User: The target is a DUF3052 domain-containing protein from the Terrabacteria group.

Target sequence: MSDPPAAAGKLQLQSGQTVALLNCPRALERTLLNDVDGLRRMDRDPASADAVIAFVIRSDELSTVARPAIDAGRRDALAWLAYPKGGRLGTDLNRDSLRAALEADGVQPVRQVALDDVWSALRLRPR

Starting minibinder: SLRARIARLVERLRRRMPPGELEAALRVARERAAARAGPNSLRALRDEYEYVLWLNMPEDEDDDEAEEQ

Backbone model:
């Protein structure tokens, strides 16, 4: 119909919110920050951010880069885990392993959105 | 509306699973939503139906629908 929602809209980011963007690709970072006026970065204290979005390529990043987003999901905050589609970027992540790891940590995906041609994001809710 | 979104989620699920499995999945989802947020939370119900849909989507399919935002 009209303009499709930008990635920031799909992620439900709103003007004036604080956001932690963890391991975010540079080009997508610029897109998100340009699309939403007044987003404030809180990468150094993600537990205090309104939104936490972690970008992971490899499974060993789930216990590190993704930890703050998983914790935010357990708190029912605005939490997303982004990963490459269709094996792009040499990812070893797949849907079954992501689901199993997330559920073991007390969260579940409740929505998947495309951020761009490479990245999808999973909305995390408490399990 | 949230009710309209829930109805669309049910229709999408109906296309992906046999009727008996659908009824069982929706019953479990309703129970899970009620346990988390009480019997009247449409947001929790939407979330649990979205989880079931995600479990039943092909791995490479993205949910690109933005109208629910």
């Amino acid at each position: 119909m009209s303009d499709p929602p930008a990635a920031a809209g799909k992620l439900q980011l709103q003007s004036g919110q604080t956001v932690a963007l963890l391991n975010c690709p540079r080009a997508l970072e610029r897109t998100l920050l340009n699309d939403v006026d007044g987003l404030r970065r809180m990468d150094r204290d993600p537990a205090s951010a309104d939104a936490v979005i972690a970008f992971v390529i490899r499974s060993d990043e789930l216990s590190t880069v993704a930890r703050p987003a998983i914790d935010a999901g357990r708190r029912d905050a605005l939490a997303w885990l982004a990963y490459p589609k269709g094996g792009r970027l040499g990812t070893d992540l797949n849907r079954d392993s992501l689901r199993a790891a997330l559920e073991a940590d007390g969260v579940q995906p409740v929505r998947q959105v495309a951020l761009d041609d490479v990245w999808s994001a999973l909305r995390l809710r408490p399990r | 509306s949230l009710r309209a979104r829930i109805a669309r989620l049910v229709e999408r699920l109906r296309r992906r699973m046999p009727p008996g499995e659908l009824e069982a999945a929706l019953r479990v989802a309703r129970e899970r939503a009620a346990a988390r947020a009480g019997p009247n939370s449409l947001r929790a119900l939407r979330d649990e139906y979205e989880y079931v849909l995600w479990l039943n989507m092909p791995e490479d399919e993205d949910d690109d629908e933005a109208e629910e935002q």

All structures and effects on binding here come from computational prediction, not measurement.

What do the binder substitutions Asp47Glu and Pro58Asp do?

Expert: Asp47, in helix 3, forms a salt bridge with target Arg125, while loop residue Pro58 grazes target Arg95. The candidate comes out behind in the prediction, so the starting design remains the current lead. No reliable pose emerges. The longer glutamate may fit the bridge poorly, though either substitution could be responsible.

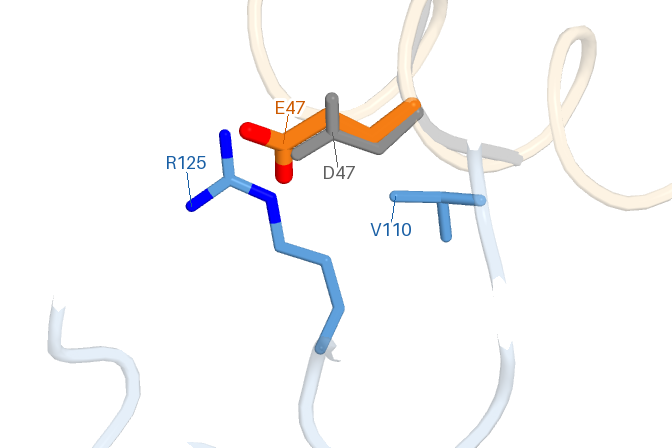
Asp47Glu is overlaid on the earlier pose, with the old side chain gray, the new one orange, and target Val110 and Arg125 blue. Each close-up shows one of several predicted models, with close polar atoms joined by dashes; the description keeps to bonds found in a majority of the models.

User: What about Met57Asn with Glu68Gln?

Expert: Both lie in the binder's tail, where the Met57 backbone hydrogen-bonds to target Arg95 and Glu68 has no stable partner. The pair is predicted to be neutral and is not kept. The pose shifts, but Asn57 retains the bond, plausibly because it needs no particular side chain.

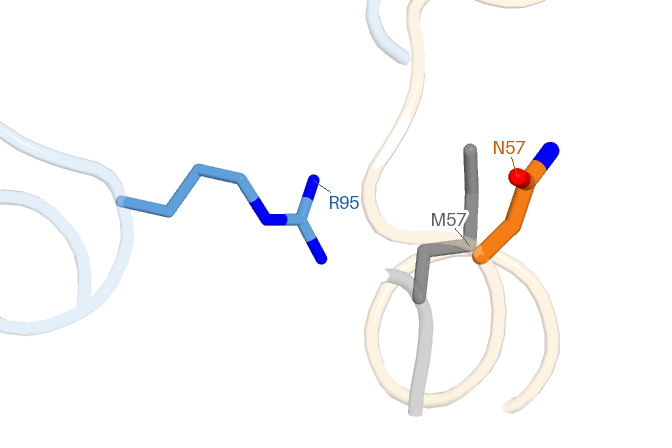
Met57Asn is shown beside target Arg95.

User: And Glu59Gln with Glu65Gly?

Expert: In the tail, Glu59 rests against target Arg95 and hydrogen-bonds to its backbone, while the Glu65 backbone bonds to target Arg111. The prediction is about level, so the current lead stays. Gly65 loses its contact, but Gln59 preserves both interactions, suggesting that they need no charge.

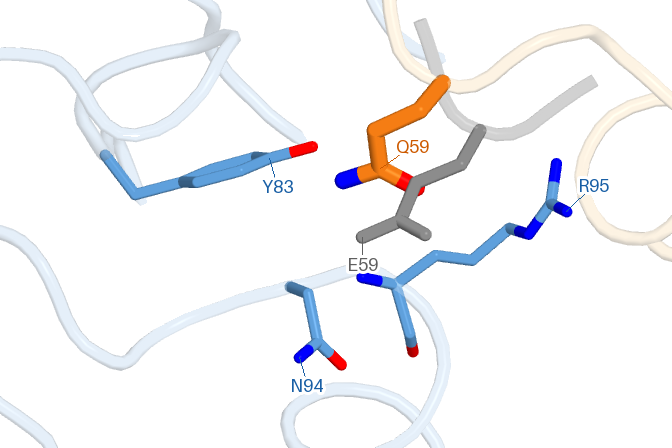
Glu59Gln appears with target Tyr83, Asn94 and Arg95.

User: How do Arg32Trp and Asp47Gln fare?

Expert: Arg32, in helix 2, hydrogen-bonds to target Gln108 and lies near target Arg127; Asp47 pairs with target Arg125. The combination is predicted to be deleterious. Its placement is uncertain, but losing the charge opposite Arg125 is a plausible cause.

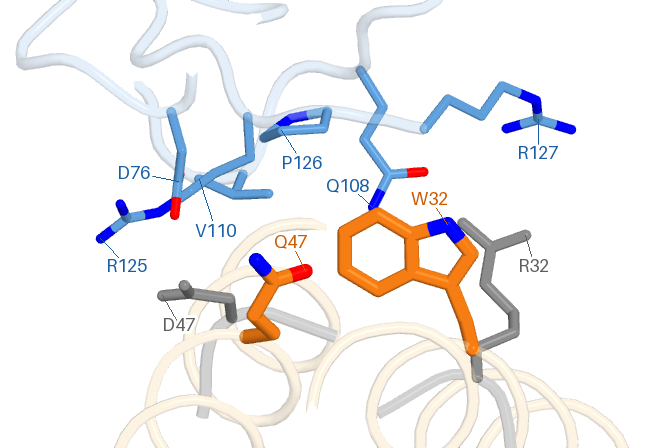
Arg32Trp and Asp47Gln are overlaid on the earlier pose near target Gln108, Arg125 and Arg127.

User: What happens with Glu50Asp and Glu59Ser?

Expert: Glu50, in helix 3, leans on target Val110, and Glu59 on target Arg95. This candidate comes out about even in the prediction and is set aside. Both shorter side chains make only faint contact, so neither original contact seems essential.

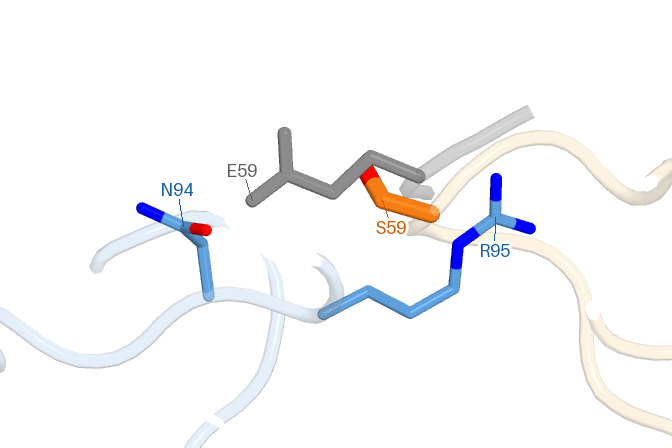
Glu59Ser is drawn with target Asn94 and Arg95.

User: What about Glu48Val and Tyr51Phe?

Expert: In helix 3, Glu48 hydrogen-bonds to target Gln108, while Tyr51 bonds to target Glu103 and lies against Gln108 and Pro109. The candidate falls behind in the prediction. It has no dependable pose; both substitutions remove hydrogen-bonding groups, and either loss might matter.

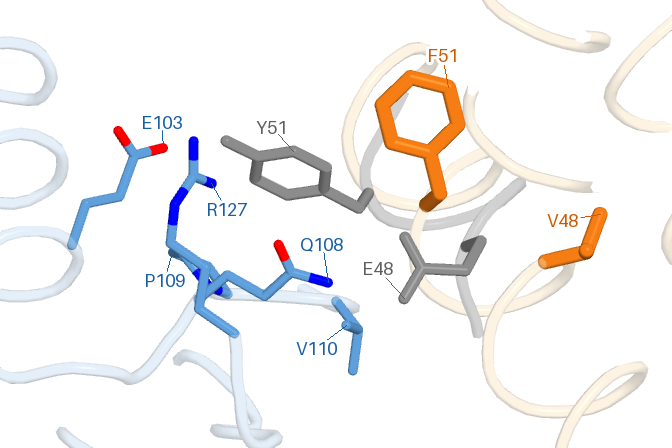
Tyr51Phe and Glu48Val are overlaid on the earlier pose near target Glu103, Gln108 and Pro109.

User: And Tyr51Gly with Asp63Tyr?

Expert: Tyr51 has those same contacts, and tail residue Asp63 pairs backbone to backbone with target Gln112. The predicted effect is neutral, leaving the current lead in place. Gly51 gives up most contact, while Tyr63 keeps the backbone bond and meets target Arg111. Binder Arg32 now forms a salt bridge with target Glu103, so new contacts may offset the missing ring.

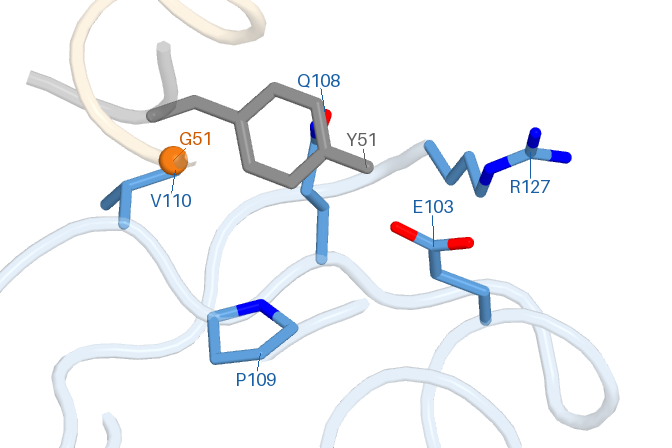
Tyr51Gly is shown with target Glu103, Gln108 and Pro109.

User: What do Arg16His and Arg36Lys do?

Expert: Arg16, in helix 1, has no lasting target contact; Arg36, in helix 2, hydrogen-bonds to the backbone of target Pro126. The candidate comes out ahead in the prediction and becomes the current lead. Lys36 keeps that bond and also settles against target Arg127. His16 remains unengaged, making lysine the likelier contributor, though it is not tested alone.

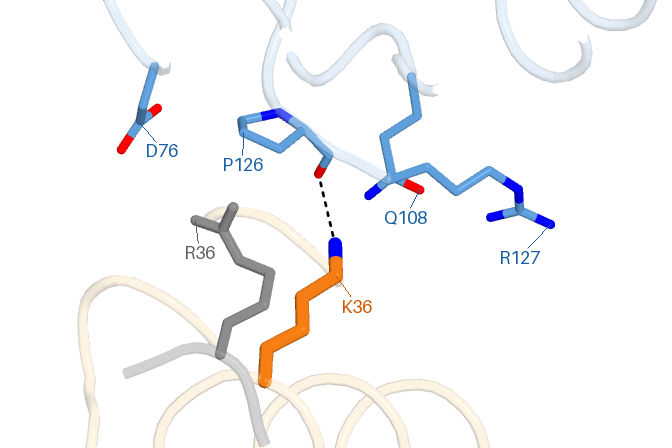
Arg36Lys appears beside target Pro126 and Arg127.

User: How about Glu48His with Tyr51Asp?

Expert: Glu48 and Tyr51 hydrogen-bond to target Gln108 and Glu103, respectively. These substitutions are predicted to be strongly deleterious. No trustworthy pose results, but Asp51 might repel Glu103, compounding any loss at Gln108.

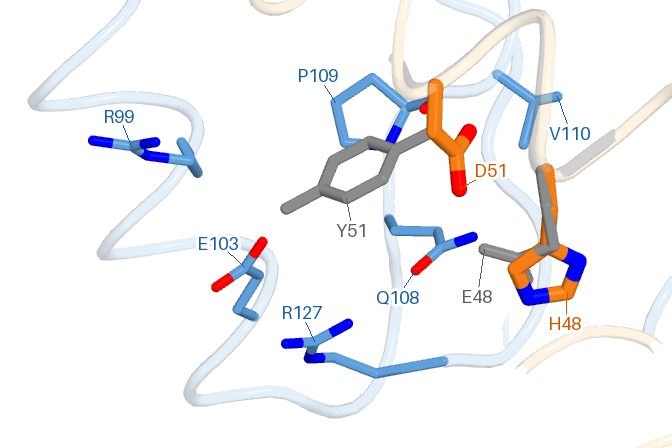
Tyr51Asp and Glu48His are overlaid on the earlier pose near target Glu103 and Gln108.

User: And Glu48Tyr with Glu65Tyr?

Expert: Glu48 bonds to target Gln108, and the Glu65 backbone to target Arg111. The pair comes out behind in the prediction. Tyr48 touches Gln108 without a hydrogen bond, and Tyr65 only brushes Arg111. Since glycine at 65 is tolerated, the loss at 48 seems the likelier cause.

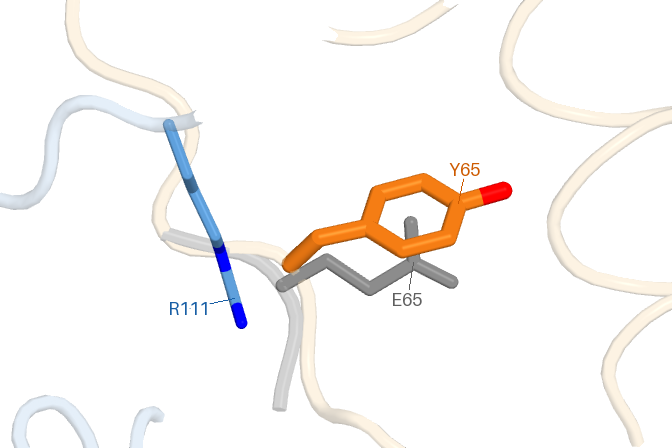
Glu65Tyr is drawn beside target Arg111.

User: What about Lys36Glu and Asp64Asn?

Expert: Lys36 contacts target Pro126 and Arg127. In the tail, Asp64 forms a salt bridge with target Lys10 and bonds to the backbone of target Ala114. The predicted effect is deleterious. Both replacements lose these interactions, so either could account for it.

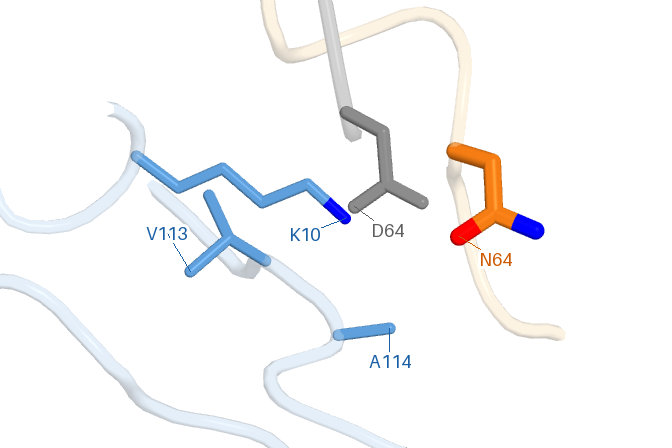
Asp64Asn is shown with target Lys10, Val113 and Ala114.

User: How do Arg27Ala and Glu65Asp fare?

Expert: Arg27, in helix 2, has no consistent target partner, and the Glu65 backbone bonds to target Arg111. This candidate comes out far ahead in the prediction, and both substitutions join the current lead. Ala27 makes no steady contact and Asp65 only skims Arg111, so the contacts do not explain the gain.

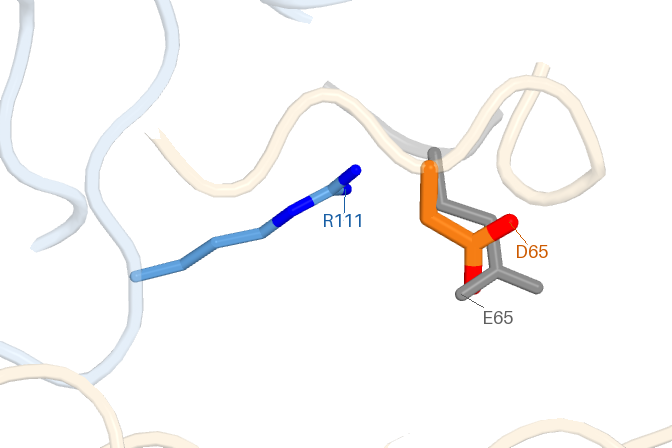
Glu65Asp appears beside target Arg111.

User: What happens with Glu59Asp and Asp63Gln?

Expert: Glu59 bonds to the backbone of target Arg95. Asp63 now has a salt bridge to target Arg111, alongside backbone bonds to Arg111 and Gln112. The pair is predicted to be deleterious. Asp59 switches to a salt bridge with Arg95, while Gln63 holds Gln112 but loses its bonds to Arg111. Those losses may outweigh the gains.

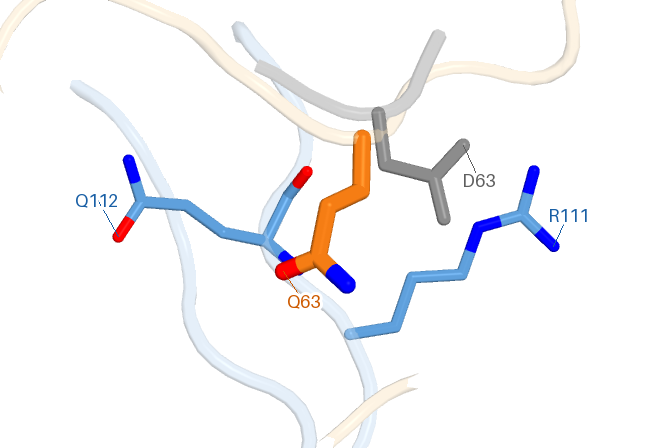
Asp63Gln is drawn with target Arg111 and Gln112.

User: And Glu50Tyr with Asp63Asn?

Expert: Glu50 lies against target Val110 and Arg111, and Asp63 bonds to target Arg111 and Gln112. In the prediction, this candidate ends up behind. Tyr50 keeps the same neighbours, but Asn63 cannot form the salt bridge, and binder Asp62 loses its own with target Lys85. Weaker charge pairing along the tail may be responsible.

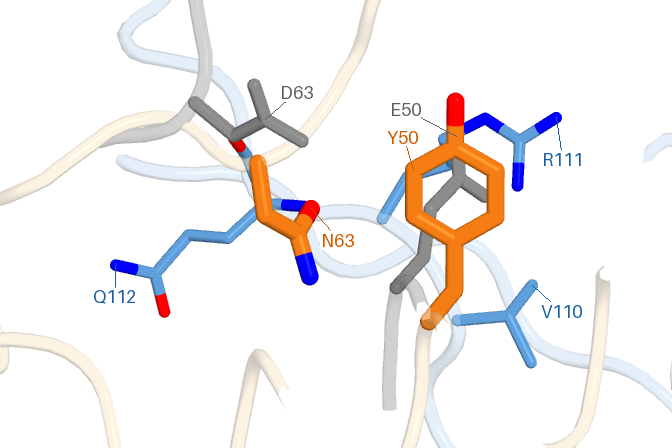
Asp63Asn and Glu50Tyr are shown with target Val110, Arg111 and Gln112.

User: What about Glu59Ile and Asp62Phe?

Expert: Glu59 engages target Arg95. Asp62 pairs with target Lys85, hydrogen-bonds to Gln112 and Ser120, and touches Val113 and Ala114. The candidate comes out far behind in the prediction. Ile59 makes only glancing contacts, Phe62 rests on Gln112 alone, and the pose shifts. Hydrophobic side chains probably cannot replace this polar network.

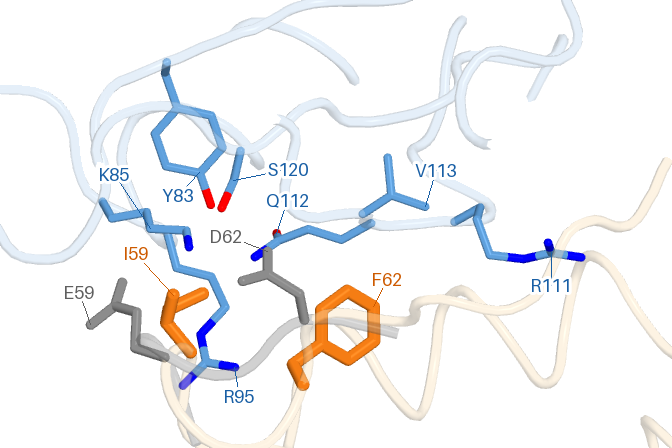
Asp62Phe and Glu59Ile appear with target Lys85, Arg95, Gln112 and Ser120.

User: What do Asn56Arg and Glu59Gln do?

Expert: Asn56, ending helix 3, grazes target Arg95, to which Glu59 bonds. A strongly deleterious effect is predicted. Arg56 adds little contact, and Gln59 loses the hydrogen bond. Glu59Gln is tolerated in an earlier design, which points tentatively to Arg56 bringing positive charge near Arg95.

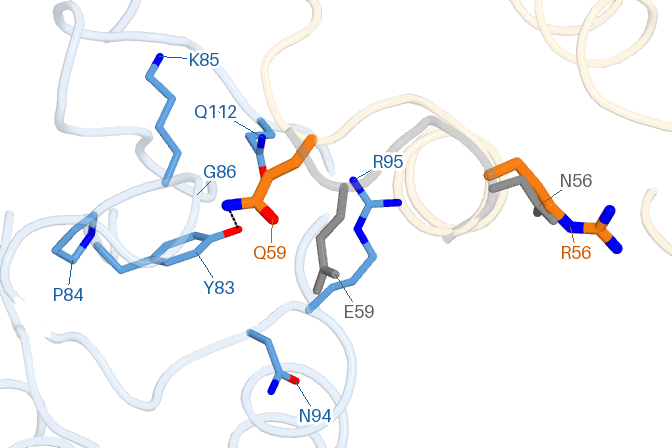
Glu59Gln and Asn56Arg are drawn with target Tyr83, Asn94 and Arg95.

User: And Glu61Tyr with Asp62Trp?

Expert: The Glu61 backbone bonds to target Gln112, and Asp62 to target Lys85, Gln112 and Ser120. The prediction puts this candidate behind. Tyr61 retains its backbone bond, whereas Trp62 covers the same patch without the polar bonds, suggesting that bulk is a poor substitute.

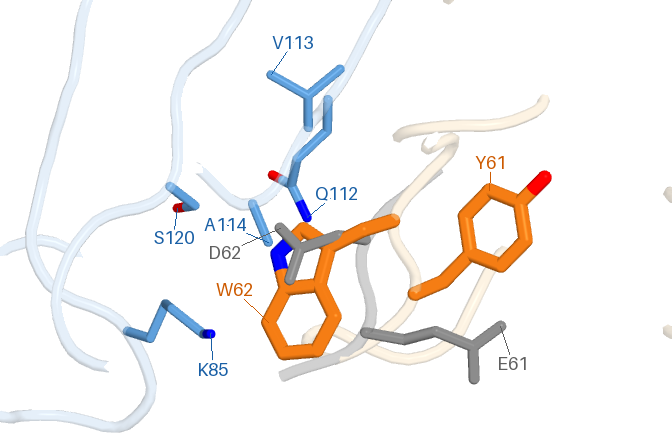
Asp62Trp and Glu61Tyr are shown with target Lys85, Gln112 and Ser120.

User: How about Val10Thr with Glu50Gly?

Expert: Binder Val10, in helix 1, has no stable target contact, while Glu50 lies against target Val110 and Arg111. The pair is predicted to be beneficial and enters the current lead. Thr10 stays unengaged, Gly50 scarcely reaches Val110, and binder Asp63 loses its salt bridge. These contacts offer no clear reason for the gain.

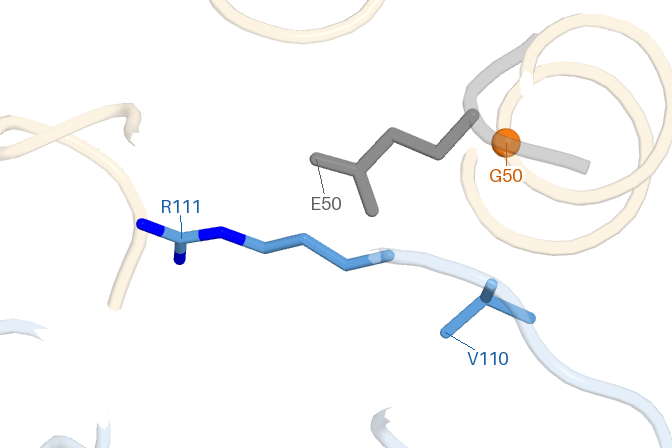
Glu50Gly appears beside target Val110 and Arg111.

User: What about Asp47Gln and Gly50Asn?

Expert: Asp47 touches target Val110 and pairs with target Arg125, while Gly50 brushes Val110. This candidate lands far behind in the prediction. Its pose is unresolved; removing the salt bridge may again be costly, though Asn50 could contribute.

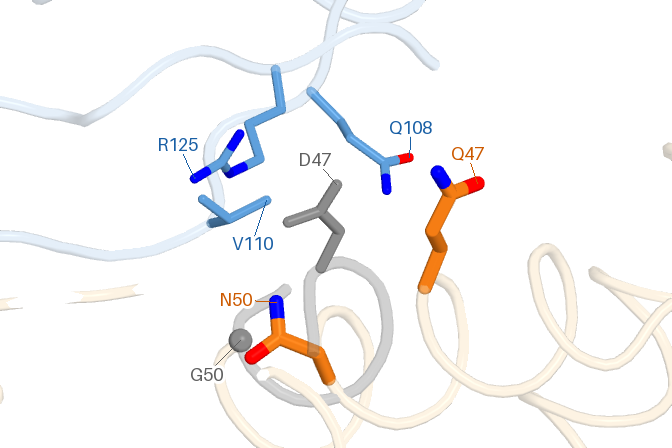
Asp47Gln and Gly50Asn are overlaid on the earlier pose near target Gln108, Val110 and Arg125.

User: Which design is best overall, and what does this target want?

Expert: The best carries Val10Thr, Arg16His, Arg27Ala, Arg36Lys, Glu50Gly and Glu65Asp. It comes out far ahead of the start in the prediction, with a confidently modelled interface.

Final sequence: SLRARIARLTERLRRHMPPGELEAALAVARERAAAKAGPNSLRALRDEYGYVLWLNMPEDEDDDDAEEQ

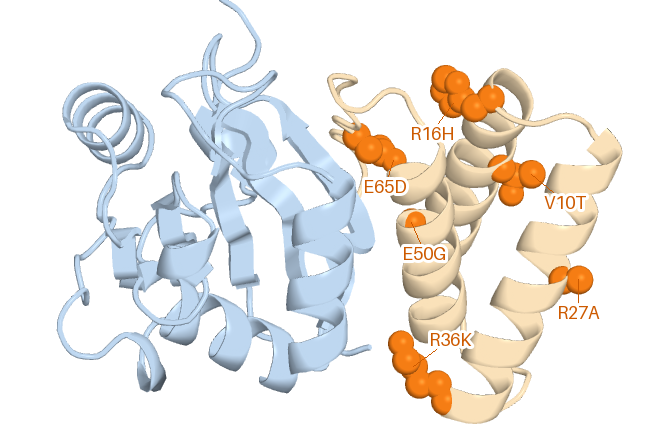
The whole final complex shows the target in pale blue, the binder in pale orange and the substituted side chains as orange spheres.

The predictions favor a binder whose helix 3 offers a short acid at 47 to target Arg125 and a hydrogen-bonding glutamate at 48 to target Gln108. Binder Tyr51 reaches target Glu103, although glycine is tolerated there in one pairing. Binder Trp54 nestles among target Arg95, Leu98, Arg99, Pro109 and Leu122; it looks like an anchor but is never varied. In helix 2, lysine at 36 appears to suit target Pro126 and Arg127.

They also favor an acidic tail that makes backbone bonds to target Arg111 and Gln112 and keeps aspartates at 62 to 64, even though their salt bridges are absent from the final model. Binder position 50 needs no side chain.

Because the substitutions come in pairs, individual effects remain inferences. With that caution, the predictions favor avoiding replacement of binder Asp47 or Glu48, acids at 36 or 51, arginine at 56, and aromatic side chains at 62.